Interviewer: The target is a STAS domain-containing protein: MVPSLQLDTRVAPGCTTLVISGECDQDDVEVLEQALTVVVEGSSPVLIVDVSRLLFGDSVLLHFLLSAQRAQTAAGGRLEVRGPLAPAVERLLRETGTYEAFTVTGAGDAA

The starting antibody Fv is: VH: QVQLQESGPGLVKPSETLSLTCTVSGFSVSTYFWHWVRQAPGKGLEWLGVIFDRIFSAYNTPFTSRLTISVDTSKNQFSLKLSSVTAADTAVYYCAREFFLYFDHWGQGTLVTVSS VL: EIVLTQSPDFQSVTPKEKVTITCRASQSVKTGLHWYQQKPDQSPKLLIKHASTLHSGIPSRFSGSGSGTDFTLTINSLEAEDAATYYCQQTYSSPWTFGQGTKLEIK

Predicted structure:
Amino acid sequence: MVPSLQLDTRVAPGCTTLVISGECDQDDVEVLEQALTVVVEGSSPVLIVDVSRLLFGDSVLLHFLLSAQRAQTAAGGRLEVRGPLAPAVERLLRETGTYEAFTVTGAGDAA
Amino acid sequence: QVQLQESGPGLVKPSETLSLTCTVSGFSVSTYFWHWVRQAPGKGLEWLGVIFDRIFSAYNTPFTSRLTISVDTSKNQFSLKLSSVTAADTAVYYCAREFFLYFDHWGQGTLVTVSS
Amino acid sequence: EIVLTQSPDFQSVTPKEKVTITCRASQSVKTGLHWYQQKPDQSPKLLIKHASTLHSGIPSRFSGSGSGTDFTLTINSLEAEDAATYYCQQTYSSPWTFGQGTKLEIK
Repeated sequence: MVPSLQLDTRVAPGCTTLVISGECDQDDVEVLEQALTVVVEGSSPVLIVDVSRLLFGDSVLLHFLLSAQRAQTAAGGRLEVRGPLAPAVERLLRETGTYEAFTVTGAGDAA
Repeated sequence: QVQLQESGPGLVKPSETLSLTCTVSGFSVSTYFWHWVRQAPGKGLEWLGVIFDRIFSAYNTPFTSRLTISVDTSKNQFSLKLSSVTAADTAVYYCAREFFLYFDHWGQGTLVTVSS
Repeated sequence: EIVLTQSPDFQSVTPKEKVTITCRASQSVKTGLHWYQQKPDQSPKLLIKHASTLHSGIPSRFSGSGSGTDFTLTINSLEAEDAATYYCQQTYSSPWTFGQGTKLEIK
């Protein structure tokens, strides 16, 4: 059975990493809403959202990523989406036309 | 504190373009998802569409050919243009801020009447 | 498109009564359903988010429950200022849709 969403926060000097694993859907909105509030209030120059272990995401994931990126940019920082992206996650970003709005790293790991 | 204010003409002639602006104060217009919702007199709420900066937009299916939502970061505003209007487009138009899939702030609404 | 059907359309109620309003989705929206209150000539106001989470500043007499297709808004011990129209909204799937509304009036 695939586990529900798990989120782990790792803080280092100048860099915060949010590791998101499992599946991201509407049942996970409160966890992601709280994480987004922390991002909006925080000030790390670099935020890494590591989705390399995320198997599925829907509009909840997209809303989180776009909002977090804008909050980070508004604070003078940057956001990186760290792959590799599962096929469902890559399809979400490409079909909504938002893939190019992100700095995505590790996307070619499968190769 | 976040405040939203709709502005624009209250009367539009049939076949013309309805144009509204939402002025945002308290937050940068670039930071959140912003929506337009309308309500015909005596009727329920109808979602029109959403914009996130210059990155993402989506429109309710009946409006995809005639609705454009845009953002102007220099004025901290976002706007609606609805072309080829008819009497069926008469409604109170609301702008709204989305925080994580719900609308936590609404403008006061502005009535637009489509009439000759 | 996901259709939300509220019940009842209209209810005349007495203060201090418990009031229950239902919202049924045409397909599962999981917990992606929210409740709004709209008083005459006013903008909608968020009451309940994500099916059951009370929004900040909303009185505790309001509560929400449900997931999937069947959702309930409950007002425990109705007060006079609760006379309004109530809407459910789903944000599970685009296009986002609202229920047709439930109007509560005080007897």

Where do they meet?

Designer: On a mostly helical surface. H: and L: mark the heavy and light chains, each numbered sequentially; target residues have no prefix. CDR-H3 covers a hydrophobic patch around L32, L36 and F64, the other heavy loops reach L66 and R70, and the light chain meets the D25–D27 loop. All structures and binding changes here are computed, not measured.

Interviewer: H:E98 hydrogen-bonds to H63. How does H:E98H change affinity?

Designer: It probably lowers it sharply. No reliable pose emerges, but histidine may be a poor substitute for a carboxylate as H63's partner.

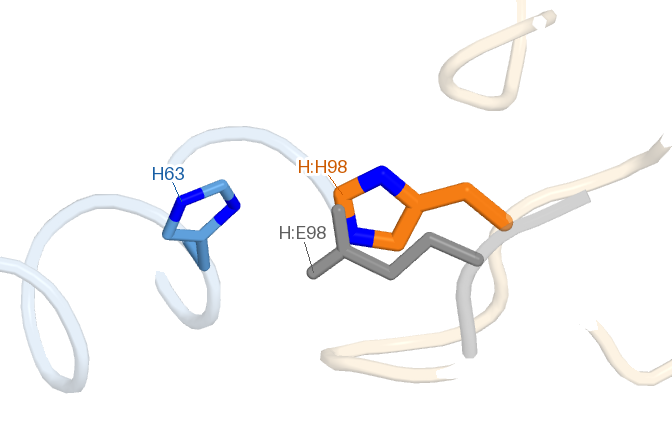
H:E98H beside H63, with the old side chain gray, the new one orange and target residues blue. These views use one predicted model apiece and draw its polar contacts as dashes; the description keeps to bonds found in a majority of the models.

Interviewer: H:D53 forms a salt bridge with R70, and L:T91's backbone bonds to Q26. What's the verdict on H:D53W/L:T91N?

Designer: Unfavourable, with much weaker predicted binding. The geometry is uncertain; losing the charge opposite R70 is a plausible cause, though either mutation could be responsible.

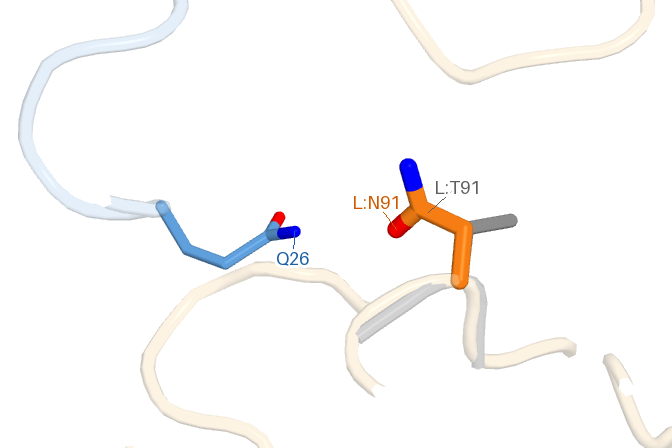
L:T91N near Q26, overlaid on the incumbent's pose.

Interviewer: H:F33 rests against H63 and L66, while L:G32 grazes Q26. Is H:F33Y/L:G32Q likely to gain or lose affinity?

Designer: Likely to lose a lot. Both mutations add bulk and polarity, so crowding is possible, but there's no dependable structure to confirm it.

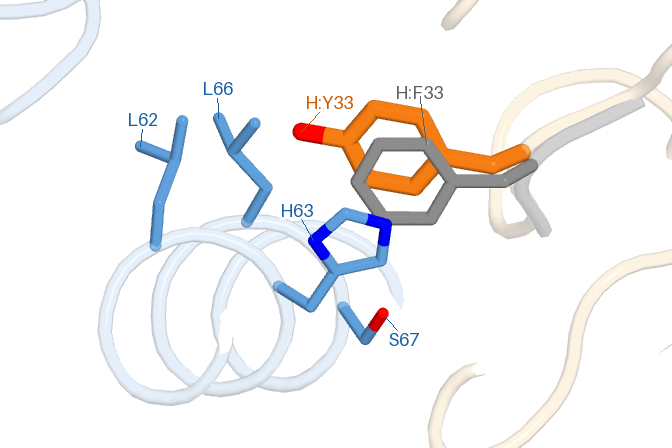
H:F33Y near L62, H63, L66 and S67, overlaid on the incumbent's pose.

Interviewer: How does H:F33M alone, replacing that ring against H63 and L66, affect affinity?

Designer: It probably lowers it. The new contacts are unresolved; flexible methionine may fit less snugly than a flat, nonpolar ring.

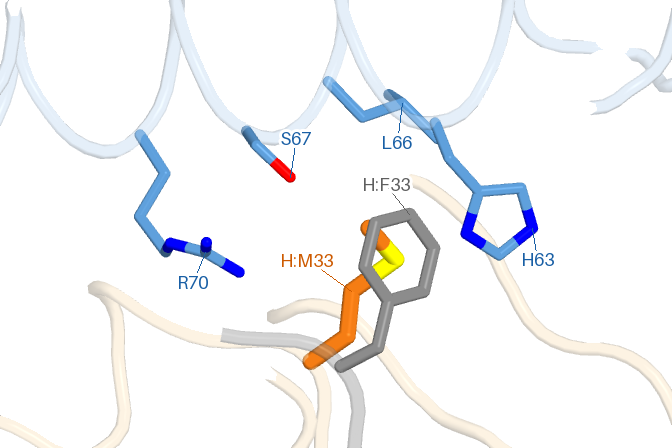
H:F33M with H63, L66, S67 and R70.

Interviewer: H:S30's backbone bonds to R70, and L:G32 lies at Q26's edge. Your verdict on H:S30Y/L:G32L?

Designer: Unfavourable: binding is expected to weaken. The mutant can't be placed reliably. Perhaps one of these positions lacks room for a large side chain.

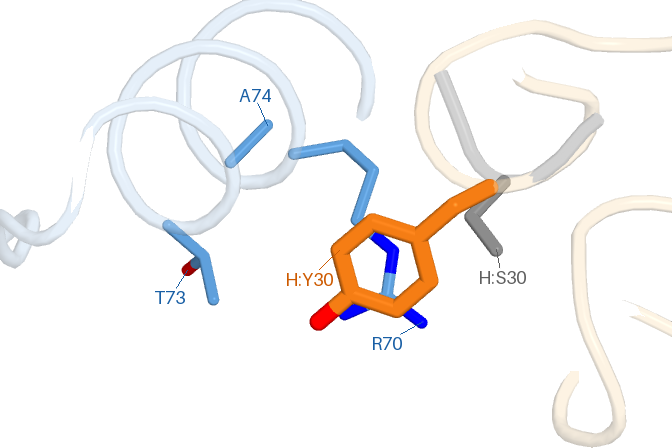
H:S30Y near R70, T73 and A74, overlaid on the incumbent's pose.

Interviewer: H:D53 pairs with R70; L:K30 pairs with D25 and touches D27. Would H:D53Q/L:K30R gain or lose affinity?

Designer: Likely lose, with no clear binding pose. Arginine keeps its position's charge whereas glutamine doesn't, so I suspect the R70 salt bridge, though that mutation isn't isolated.

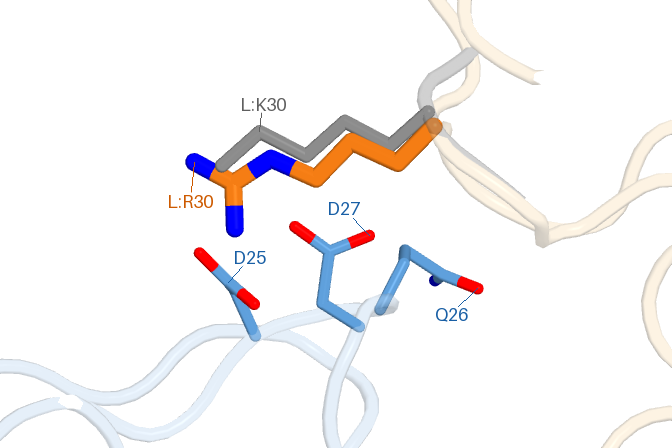
L:K30R near D25, Q26 and D27, overlaid on the incumbent's pose.

Interviewer: H:F33 and H:E98 both contact H63, the former also L66. What does H:F33L/H:E98H do to affinity?

Designer: It probably reduces it greatly. No trustworthy pose results, but disturbing both H63 partners fits the earlier losses. The starting design remains the incumbent.

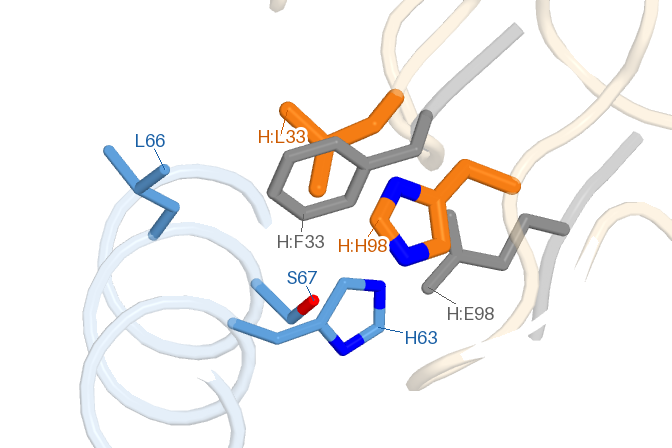
H:F33L/H:E98H with H63, L66 and S67.

Interviewer: H:T31 brushes R70, and H:F100 sits among V29, L32, E33, L36, V60, H63 and F64. What's the verdict on H:T31V/H:F100L?

Designer: Favourable: predicted binding improves, making this the incumbent. H:V31 packs against R70 and A71, and H:L100 keeps the patch except L36. H:I55 also gains L66, and L:W96 gains H63. Valine may suit arginine's aliphatic stem, or leucine may let neighbours settle closer; the credit can't be separated.

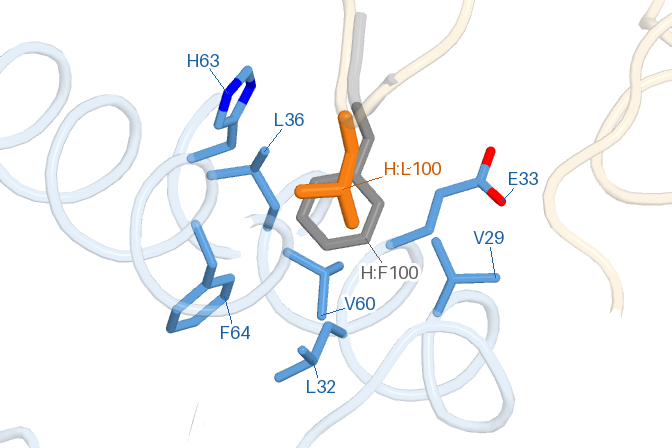
H:F100L among V29, L32, E33, L36, V60, H63 and F64.

Interviewer: H:F52 now touches L66, S67 and R70, while H:R54 has no lasting contact. How does H:F52V/H:R54D change affinity?

Designer: It probably raises it, and both mutations carry forward. H:V52 touches only R70 and H:I55 loses L66, but H:F27 and H:Y32 reach V40, and H:S30 regains its backbone bond to R70. Smaller valine may let the loops reseat, and aspartate may improve the charge balance near R70 without direct contact.

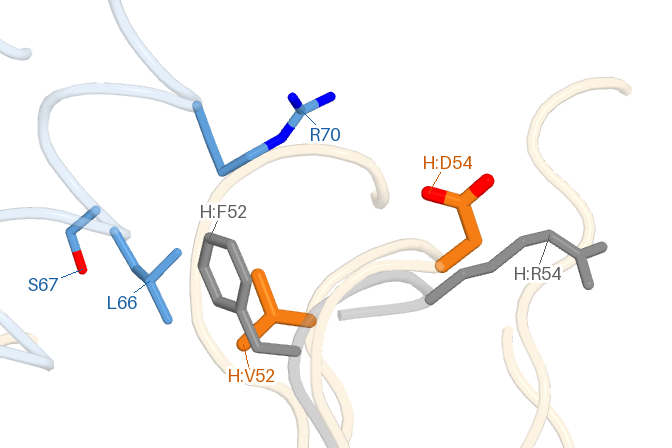
H:F52V/H:R54D with L66, S67 and R70.

Interviewer: H:L100 covers the hydrophobic patch, again including L36; L:T53 currently makes no stable contact. Is H:L100G/L:T53I a likely gain or loss?

Designer: Likely a large loss. The arrangement is uncertain, but glycine would leave that patch without a side chain to bury it.

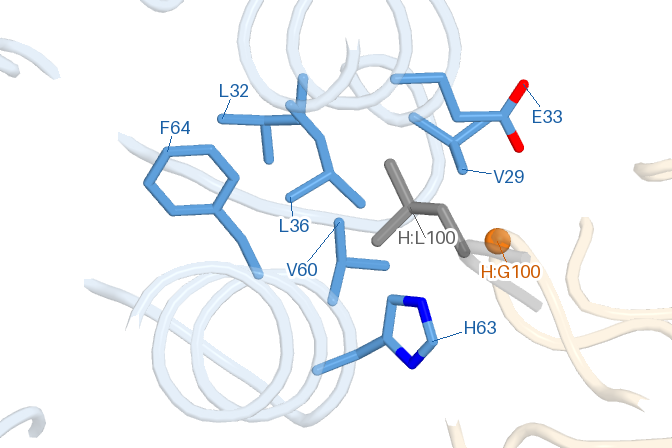
H:L100G among V29, L32, E33, L36, V60, H63 and F64.

Interviewer: H:S30 bonds to R70, and H:F99 lies against E33, L36 and T37. Your verdict on H:S30I/H:F99Y?

Designer: Unfavourable, with far weaker modelled binding. H:I30 trades the R70 bond for contact with A74. H:Y99 keeps E33 and L36 and hydrogen-bonds to T37, while H:L100 loses L36. The new bonds may not repay the disruption and the cost of stripping water from a hydroxyl.

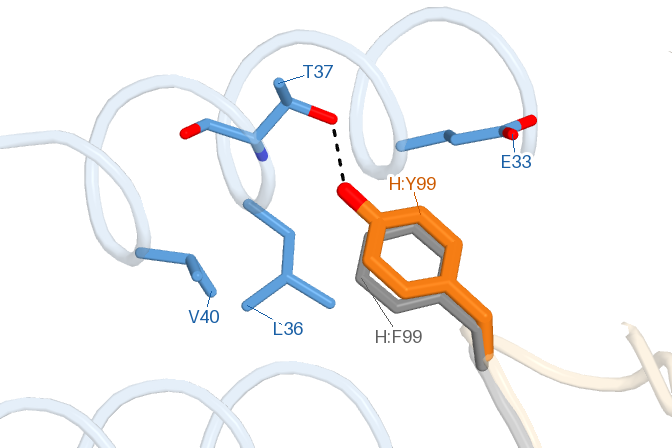
H:F99Y with E33, L36, T37 and V40.

Interviewer: L:S94 has no consistent target partner. Should L:S94Y gain or lose affinity?

Designer: It's likely to gain, and becomes the incumbent. Tyrosine hydrogen-bonds to H63, presumably spanning a gap serine can't. L:Y92 adds a backbone bond to S59, H:F56 reaches L62, and H:I55 shifts from R70 to L66, although H:F27 leaves V40.

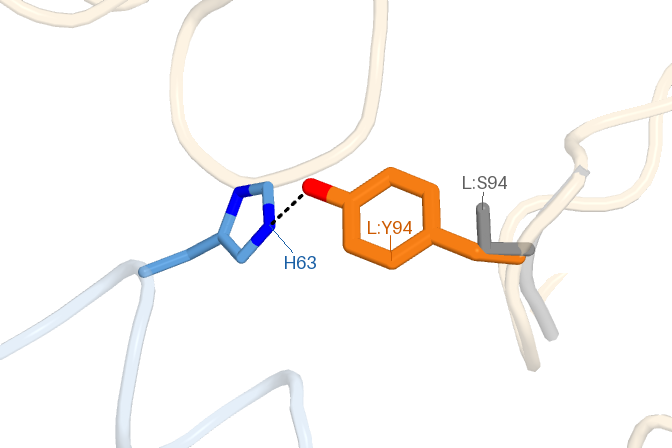
L:S94Y beside H63.

Interviewer: H:L100 touches V29, L32, E33, L36, H63 and F64; L:T91's backbone bonds to Q26. How does H:L100I/L:T91R change affinity?

Designer: It probably lowers it steeply. H:I100 misses V29 and H63. L:R91 bonds to Q26, and L:H50 and L:T53 gain E30, but H:Y102 loses E33 and L:K30 stops packing against D25. Isoleucine's branching near the backbone or arginine's bulk may displace the loops.

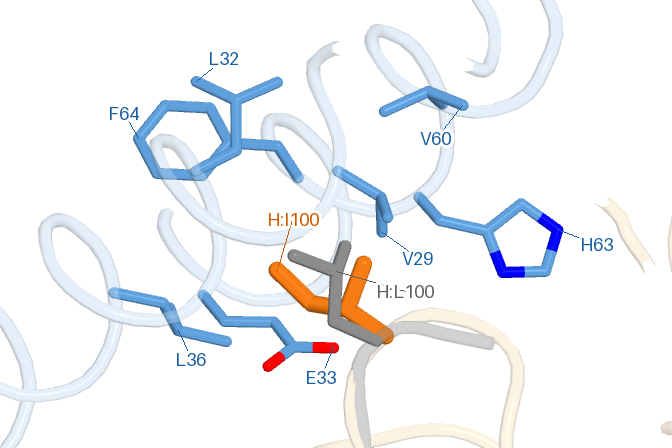
H:L100I among V29, L32, E33, L36, V60, H63 and F64.

Interviewer: L:T31 bonds to Q26's backbone, while L:H50 touches V29 and bonds to E33. What's the verdict on L:T31L/L:H50I?

Designer: Neutral. Predicted binding is about the same, so the incumbent stays. L:L31 meets D27, L:I50 meets V29 and E30, and H:I55 swaps L66 for R70. New packing may offset the lost hydrogen bonds.

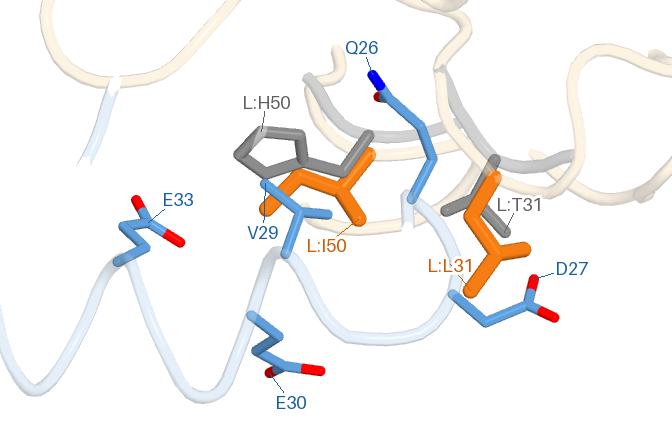
L:T31L/L:H50I with Q26, D27, V29, E30 and E33.

Interviewer: H:S30 holds R70 through its backbone. Would H:S30G gain or lose affinity?

Designer: Likely neither; affinity probably holds, and serine stays. Glycine makes the same bond, suggesting the side chain contributes little.

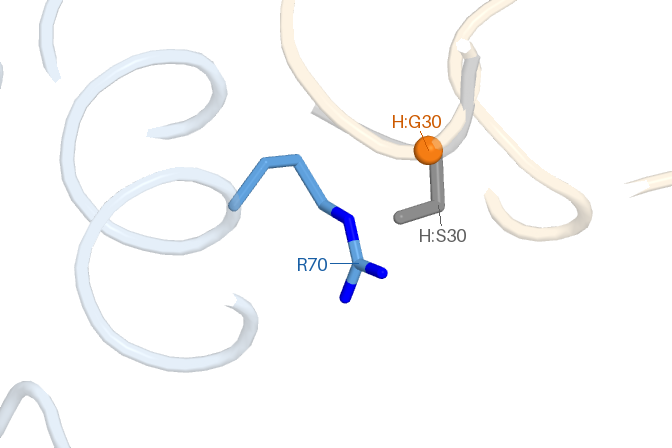
H:S30G beside R70.

Interviewer: Which design comes out best?

Designer: H:T31V/H:F52V/H:R54D/H:F100L/L:S94Y, predicted to bind far better than the start, with a confidently modelled interface: VH: QVQLQESGPGLVKPSETLSLTCTVSGFSVSVYFWHWVRQAPGKGLEWLGVIVDDIFSAYNTPFTSRLTISVDTSKNQFSLKLSSVTAADTAVYYCAREFLLYFDHWGQGTLVTVSS VL: EIVLTQSPDFQSVTPKEKVTITCRASQSVKTGLHWYQQKPDQSPKLLIKHASTLHSGIPSRFSGSGSGTDFTLTINSLEAEDAATYYCQQTYSYPWTFGQGTKLEIK

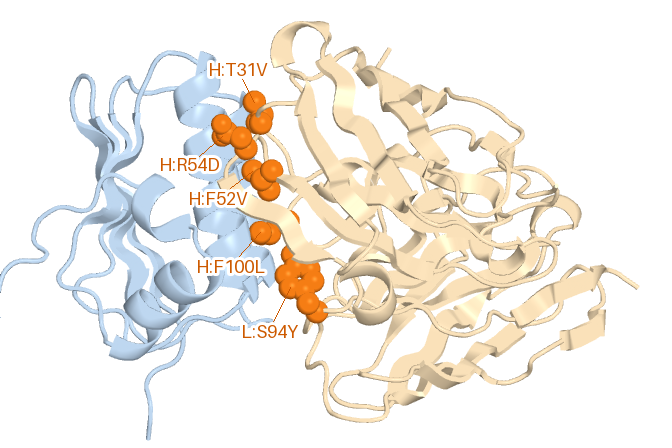
The final complex, with the target pale blue, the binder pale orange and mutated side chains as orange spheres.

Interviewer: So what does this target want?

Designer: The predictions favour a hydrophobic centre bordered by matched polar partners. H:L100, H:F99 and H:L101 supply the central packing. H63 is best served by phenylalanine at H:33, glutamate at H:98 and tyrosine at L:94, the only gain traced to a single mutation. Around R70, they favour acidic H:D53, compact valines at H:31 and H:52, and a small residue at H:30 that preserves the backbone bond. Keep a positive charge at L:30, facing D25.

They argue against methionine at H:33 and histidine at H:98. Less certainly, since the evidence comes from paired mutations, avoid neutralising H:D53, putting glycine or isoleucine at H:100, or enlarging H:S30, L:G32 or L:T91.